Researcher: The target is cellulose synthase, with this sequence: MSEAFSGMTHPYQPGWFDLVSVMVEGMIANAGQEQAEAFLHSMGESLATRYPLPESRTVQDFEREVNLQLARFSWGFVQLQPQENALLIKHHALPVGDSTQSVAHWQAALSAILAGMFSGWLQGQGGSKTVPVVLELNDGHTMHFRYQ

The starting minibinder is: MSFEDEIEELEEVTRELAEEEGISYFDALAILYAALGAADDEELIEIYAEVYAREVRRRRRRRR

Modeller: All structures and binding effects here are computed predictions, not measurements.

Researcher: The first mutant combines the binder edits Ala30→Leu and Tyr52→Ile. Which is predicted to bind more tightly, this or the starting design?

Modeller: The starting design, by far, so it remains the running best. The binder's Ala30, in helix 2, rests against target Asn67 and Leu68. Its Tyr52, in helix 3, lies against target Ser74, Gly76, Phe77 and Ala93 and hydrogen-bonds to the backbone of Trp75 and Gly76. The mutant cannot be placed reliably on the target, and neither edit can be singled out.

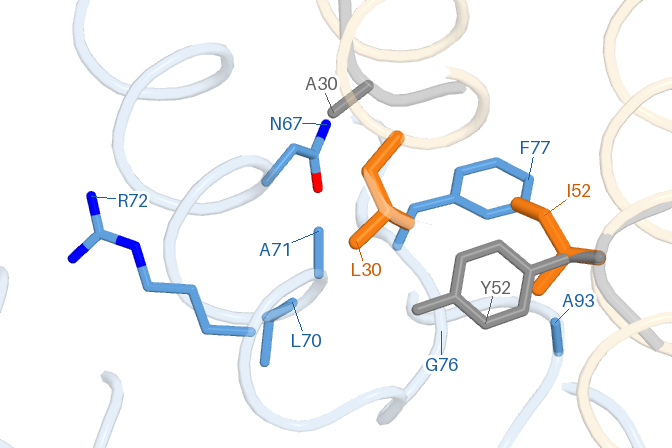
Tyr52→Ile and Ala30→Leu are overlaid on the earlier pose, with old side chains gray, new ones orange, and target residues including Asn67, Gly76 and Phe77 blue. The close-ups each come from a single predicted structure, whose polar contacts are dashed; the text goes by what most predictions agree on, which may be fewer bonds.

Researcher: Is Tyr52→Val with Arg59→Glu a predicted upgrade or downgrade for binding?

Modeller: A steep downgrade, again without a dependable bound structure. Binder Arg59, in helix 3, only grazes target Pro11, so I suspect the loss of the tyrosine, though this pair cannot establish that.

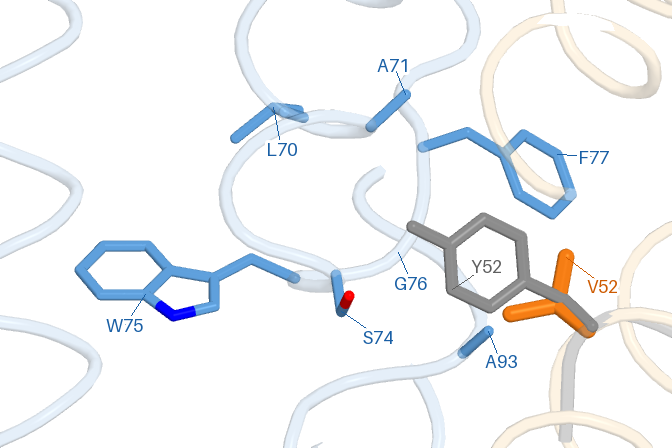
Tyr52→Val is overlaid on the earlier pose near target Ser74, Trp75, Gly76 and Phe77.

Researcher: Give a verdict on Tyr52→Val alone: tighter, looser or the same in the model?

Modeller: Far looser. This edit is enough to leave the binder's placement uncertain. Valine has neither tyrosine's broad ring nor its hydroxyl, so it probably cannot fill the space by target Phe77 or bond to the backbone there. Isoleucine shares those limitations.

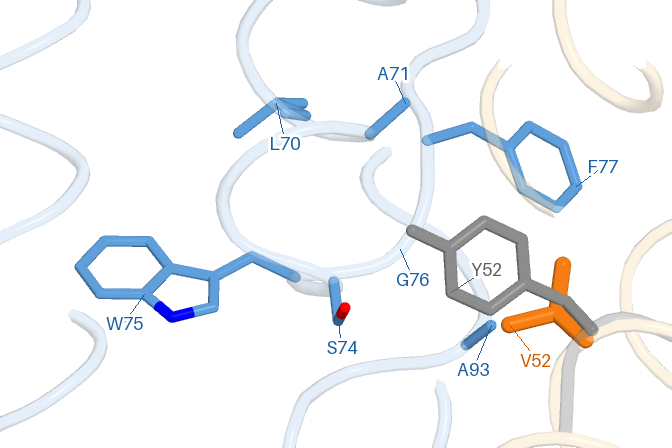
Tyr52→Val is superimposed on the earlier pose beside target Gly76, Phe77 and Ala93.

Researcher: What is the computed net effect of Phe26→Gln on binding?

Modeller: A large loss. Binder Phe26, in helix 2, lays its ring against target Ala71 and Ser74, and with glutamine no convincing arrangement emerges. A flexible, polar amide is probably a poor substitute for a flat, hydrophobic ring on this patch.

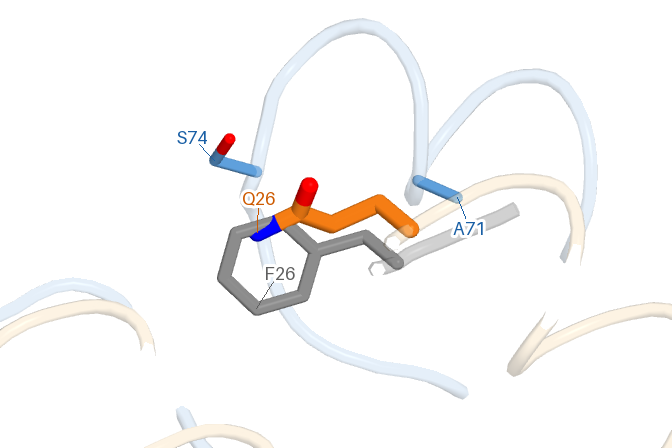
Phe26→Gln is shown with target Ala71 and Ser74.

Researcher: Would you expect Arg60→Ala to destabilise the complex?

Modeller: No, predicted stability stays about the same, and the edit is not kept. Binder Arg60, late in helix 3, leans on target His10 and Pro11, whereas alanine makes no lasting contact. Its touch on that target loop therefore seems to contribute little.

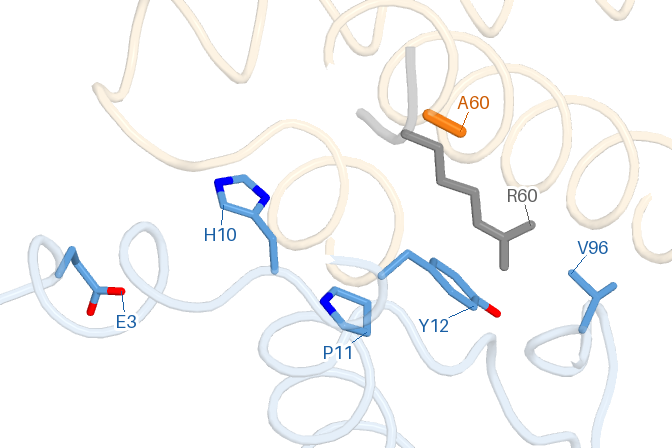
Arg60→Ala is shown near target His10, Pro11 and Tyr12.

Researcher: Should Arg59→Lys count as a predicted gain of binding?

Modeller: No, it looks neutral, so arginine stays. Lysine retains the positive charge but gives up the faint contact with target Pro11, which appears dispensable.

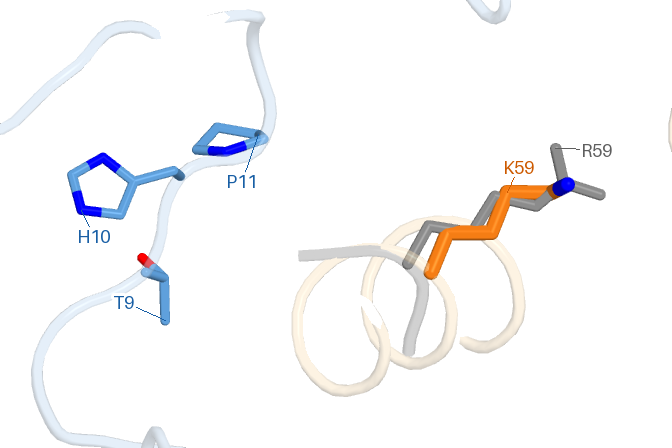
Arg59→Lys is shown with target Thr9, His10 and Pro11.

Researcher: Compare Tyr52→Val plus Val56→Arg with the running best. Which is modelled to bind more tightly?

Modeller: The running best, by a wide margin. Binder Val56, a helical turn beyond Tyr52, originally sits against target Pro11, but the mutant gives no trustworthy structure from which to read new contacts. Since Tyr52→Val is so damaging alone, this says little about the arginine.

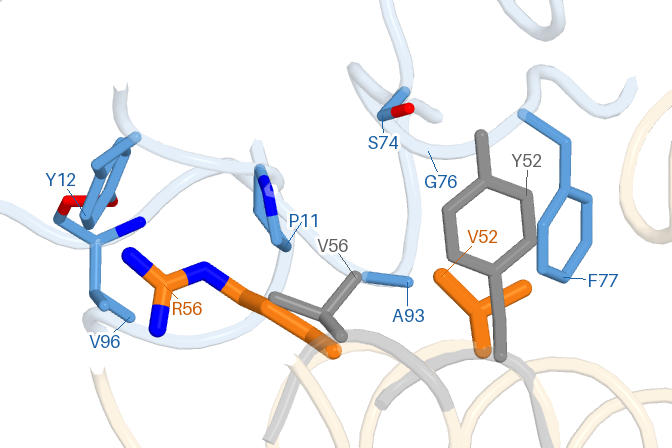
Tyr52→Val and Val56→Arg are overlaid on the earlier pose near target Pro11, Ser74, Phe77 and Ala93.

Researcher: Is Ala30→Leu by itself an upgrade or a downgrade in predicted binding?

Modeller: A downgrade. Leucine still meets target Asn67 and Leu68, but the binder shifts. Its Tyr33 loses a hydrogen bond to the backbone of target Val78, and its Ala34 parts from target Arg64. The extra bulk seems to push helix 2 out of a close fit.

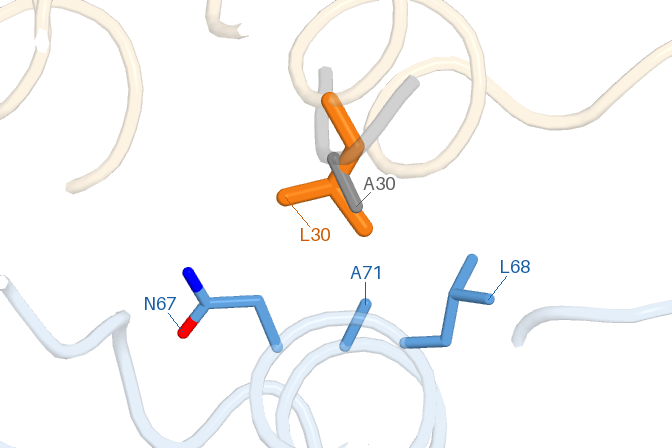
Ala30→Leu is shown with target Asn67, Leu68 and Ala71.

Researcher: And Val56→Arg alone: is predicted binding tighter, looser or the same?

Modeller: Tighter, and this mutant becomes the running best. Where valine touches target Pro11, arginine hydrogen-bonds to the backbone of target Ser74, Ala93 and Leu94. Its long side chain ends in hydrogen-bond donors suited to exposed loop carbonyls, which plausibly explains the gain. Losing Tyr52 evidently masks that benefit in the earlier pair.

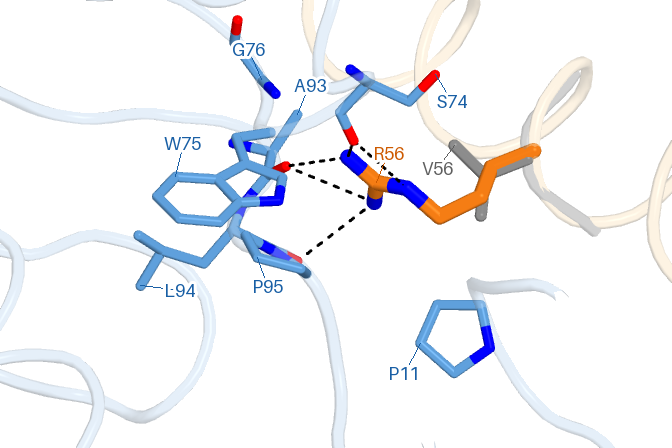
Val56→Arg is shown among target Pro11, Ser74, Ala93 and Leu94.

Researcher: With Arg56 in place, what net effect is predicted from Ala39→Ser and Ile45→Val?

Modeller: A net gain in binding, and both edits join the running best. Binder residue 39, in the loop before helix 3, keeps its backbone hydrogen bond to target Gln79, while serine's hydroxyl adds a bond to target Glu63. In helix 3, the smaller Val45 touches target Phe77, Gln79 and His92, just as isoleucine does. The new bond is a tempting explanation, but neither edit is tested alone.

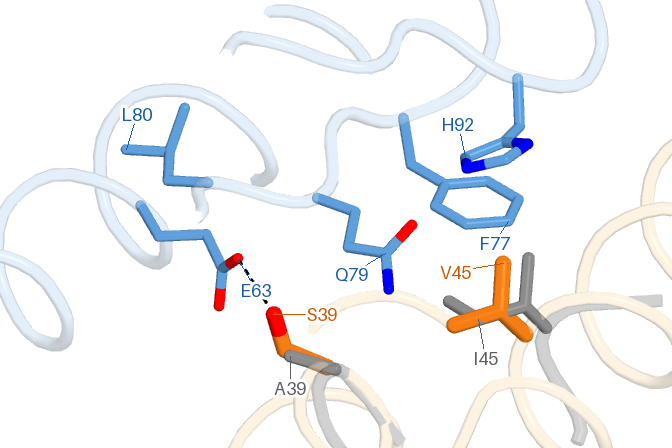
Ile45→Val and Ala39→Ser are shown with target Glu63, Phe77, Gln79 and His92.

Researcher: Would you expect Glu42→Asp to destabilise this complex?

Modeller: No, its computed stability is much the same, and glutamate stays. Binder Glu42, early in helix 3, hydrogen-bonds to target Gln79 and Gln81 in the running best. The shorter aspartate reaches only Gln79, suggesting that the Gln81 bond adds little.

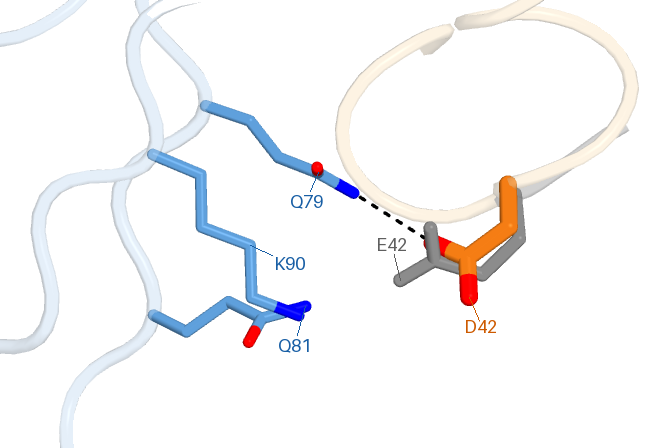
Glu42→Asp is shown with target Gln79, Gln81 and Lys90.

Researcher: Do the predictions make Arg64→Lys a gain-of-binding edit?

Modeller: No, a neutral one, and it is left out. Arg64, the binder's last residue, just brushes target Thr9 and His10, and lysine has no persistent partner. There seems to be little at this tip to lose.

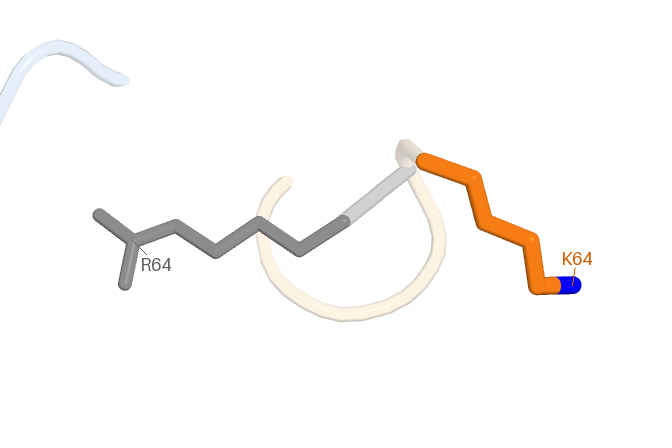
Arg64→Lys is shown with the old binder overlaid on the new pose and no target residue close enough to draw.

Researcher: Which is expected to hold the target more tightly, the running best or a mutant with Phe26→Gln and Arg57→Val?

Modeller: The running best. Binder Gln26 still touches target Ala71 but not Ser74, and binder Tyr52 loses both its contact with Ser74 and its bond to the target's Gly76 backbone. New contacts apparently fail to compensate: binder Asp27 meets target Leu68 and forms a salt bridge with target Arg72, while binder Arg59 hydrogen-bonds to Ser74. Position 57, in helix 3, has no regular target contact either way, so Phe26→Gln, already harmful alone, is the likelier cause.

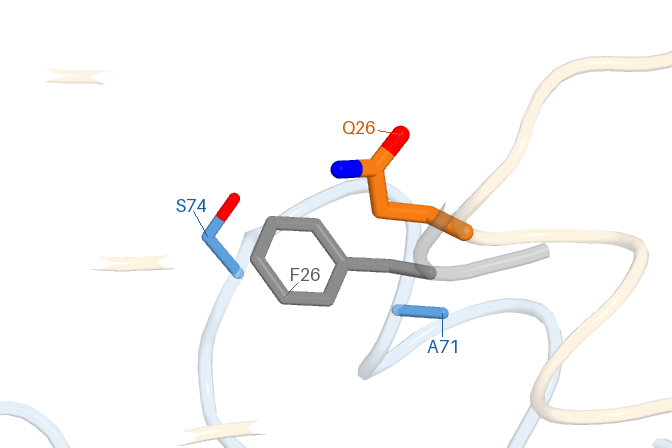
Phe26→Gln is shown beside target Ala71 and Ser74.

Researcher: Is Asp40→Glu an upgrade or a downgrade for modelled binding?

Modeller: Neither; it is a sideways move, so aspartate remains. Neither side chain engages the target steadily from this binder loop position, and the charge is unchanged.

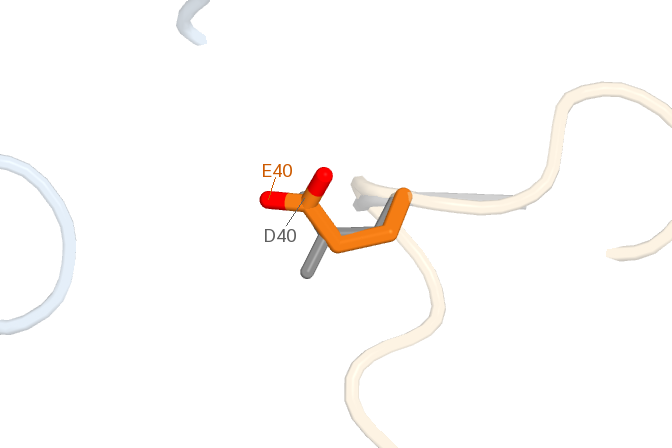
Asp40→Glu is shown with no target residue near enough to draw.

Researcher: What is the predicted verdict on Tyr33→Glu: tighter, looser or the same?

Modeller: Much looser. Binder Tyr33, in helix 2, presses against target Phe77 and hydrogen-bonds to the backbone of target Val78. With glutamate, no reliable binding mode appears. Losing both the ring and the hydroxyl donor probably matters, and a negative charge near target Glu63 may add to the cost.

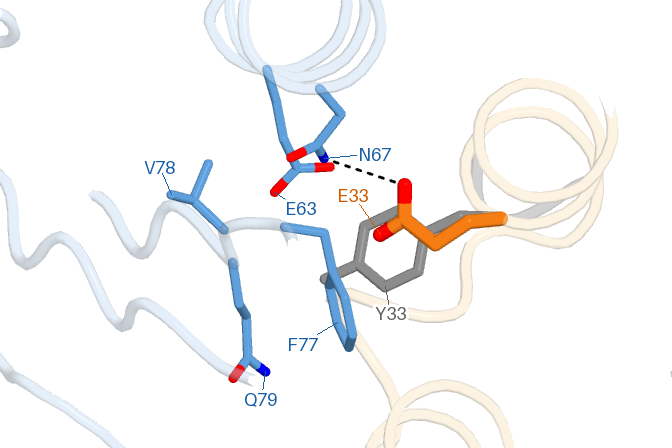
Tyr33→Glu is shown near target Glu63, Phe77 and Val78.

Researcher: What net effect is computed when Phe26→Gln is paired with Glu42→Asp?

Modeller: A large loss of binding. Binder Gln26 retains only target Ala71, and binder Asp42 only target Gln79. Binder Tyr52 loses contact with target Ser74 and Ala93, along with its bond to the Gly76 backbone. The binder's Asp27 and Arg59 pick up target Leu68 and Ser74 respectively, seemingly to little benefit. Glu42→Asp is neutral alone, which points again to the missing phenylalanine, although the edits may compound each other.

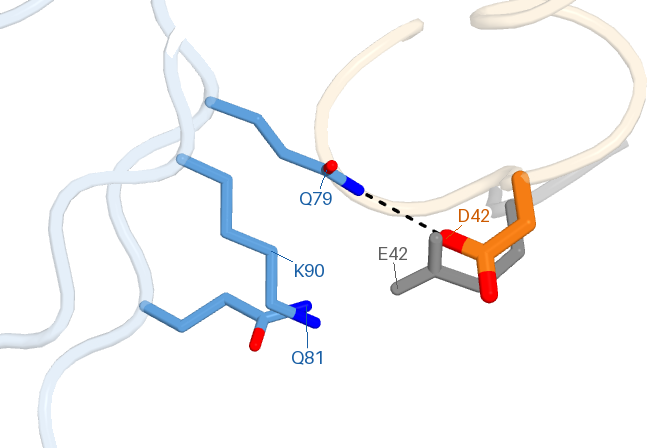
Glu42→Asp is shown beside target Gln79, Gln81 and Lys90.

Researcher: Is Ala49→Ser likely to destabilise the complex?

Modeller: No, predicted stability is about level, and alanine is retained. Either residue sits against target Phe77 from the binder's helix 3. Serine seems small enough to fit, but its hydroxyl finds no bonding partner on the target.

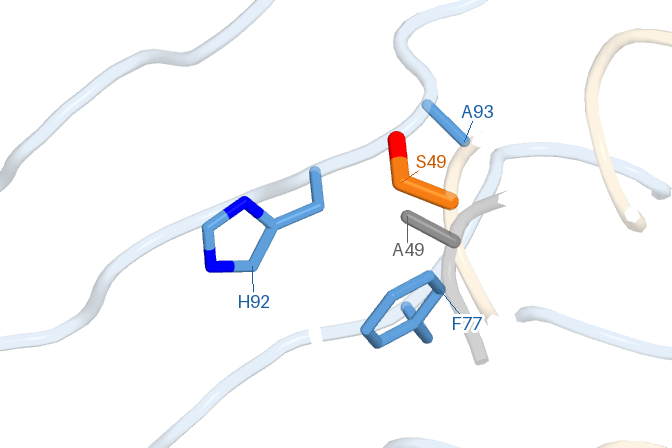
Ala49→Ser is shown with target Phe77, His92 and Ala93.

Researcher: Should Leu29→Asn with Ala53→Arg be considered a gain in predicted binding?

Modeller: No, the pair is neutral and is not carried forward. Neither original residue has a consistent target contact. In the mutant, binder Asn29 in helix 2 skims target Phe77, binder Arg53 in helix 3 lies against target Ala93, and binder Glu42 gains a salt bridge to target Lys90. The contacts do not explain why these additions bring no benefit.

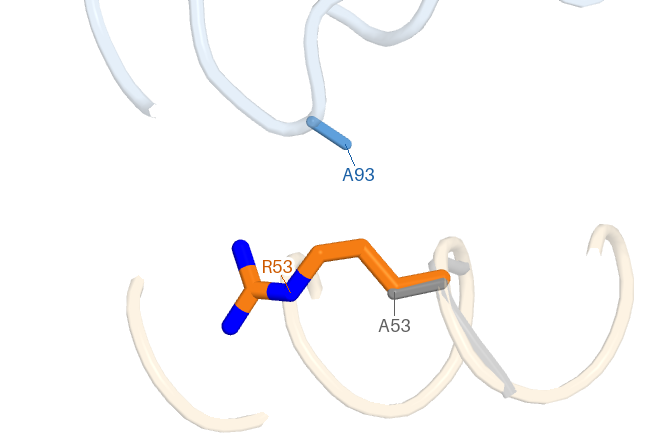
Ala53→Arg is shown with target Ala93.

Researcher: Which design is best overall?

Modeller: The one carrying Val56→Arg, Ala39→Ser and Ile45→Val. It is predicted to bind far better than the starting design, and its interface is modelled with confidence.

Its sequence is: MSFEDEIEELEEVTRELAEEEGISYFDALAILYAALGASDDEELVEIYAEVYARERRRRRRRRR

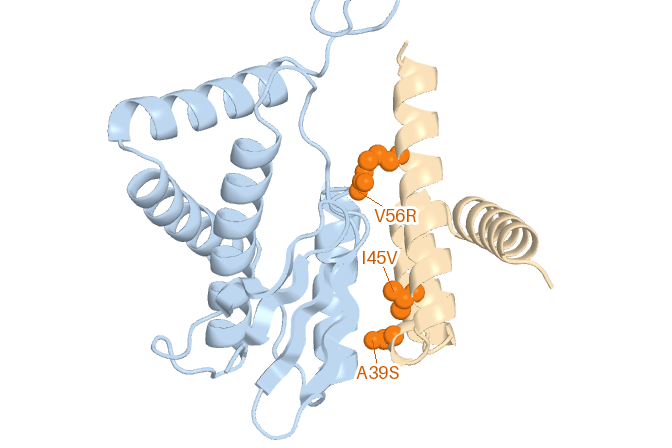
The whole final complex is shown with the target pale blue, the binder pale orange, and the side chains changed by Ala39→Ser, Ile45→Val and Val56→Arg as orange spheres.

Researcher: What does this target want from a binder?

Modeller: The predictions favor aromatic side chains at binder positions 26, 33 and 52. Phe26 covers target Ala71 and Ser74, while Tyr33 and Tyr52 each combine contact with target Phe77 and hydrogen bonding to the target backbone. The binder's Val45, Tyr48 and a small residue at 49 complete the packing around Phe77. Where helix 2 meets the target's helix, alanine is favored over leucine at 30, with Ala34 also in contact.

Around that core, the predictions favor polar groups with partners in reach. The clearest case is binder Arg56, which bonds to the backbone of the target's loops. Binder Ser39, favored together with Val45, reaches target Glu63, and either acidic residue at 42 serves target Gln79.

They argue against swapping Tyr52 for a branched aliphatic residue, Phe26 for glutamine or Tyr33 for glutamate, and against crowding position 30. The edits at binder positions 40, 59, 60 and 64 change little, and extra contacts alone do not guarantee tighter predicted binding.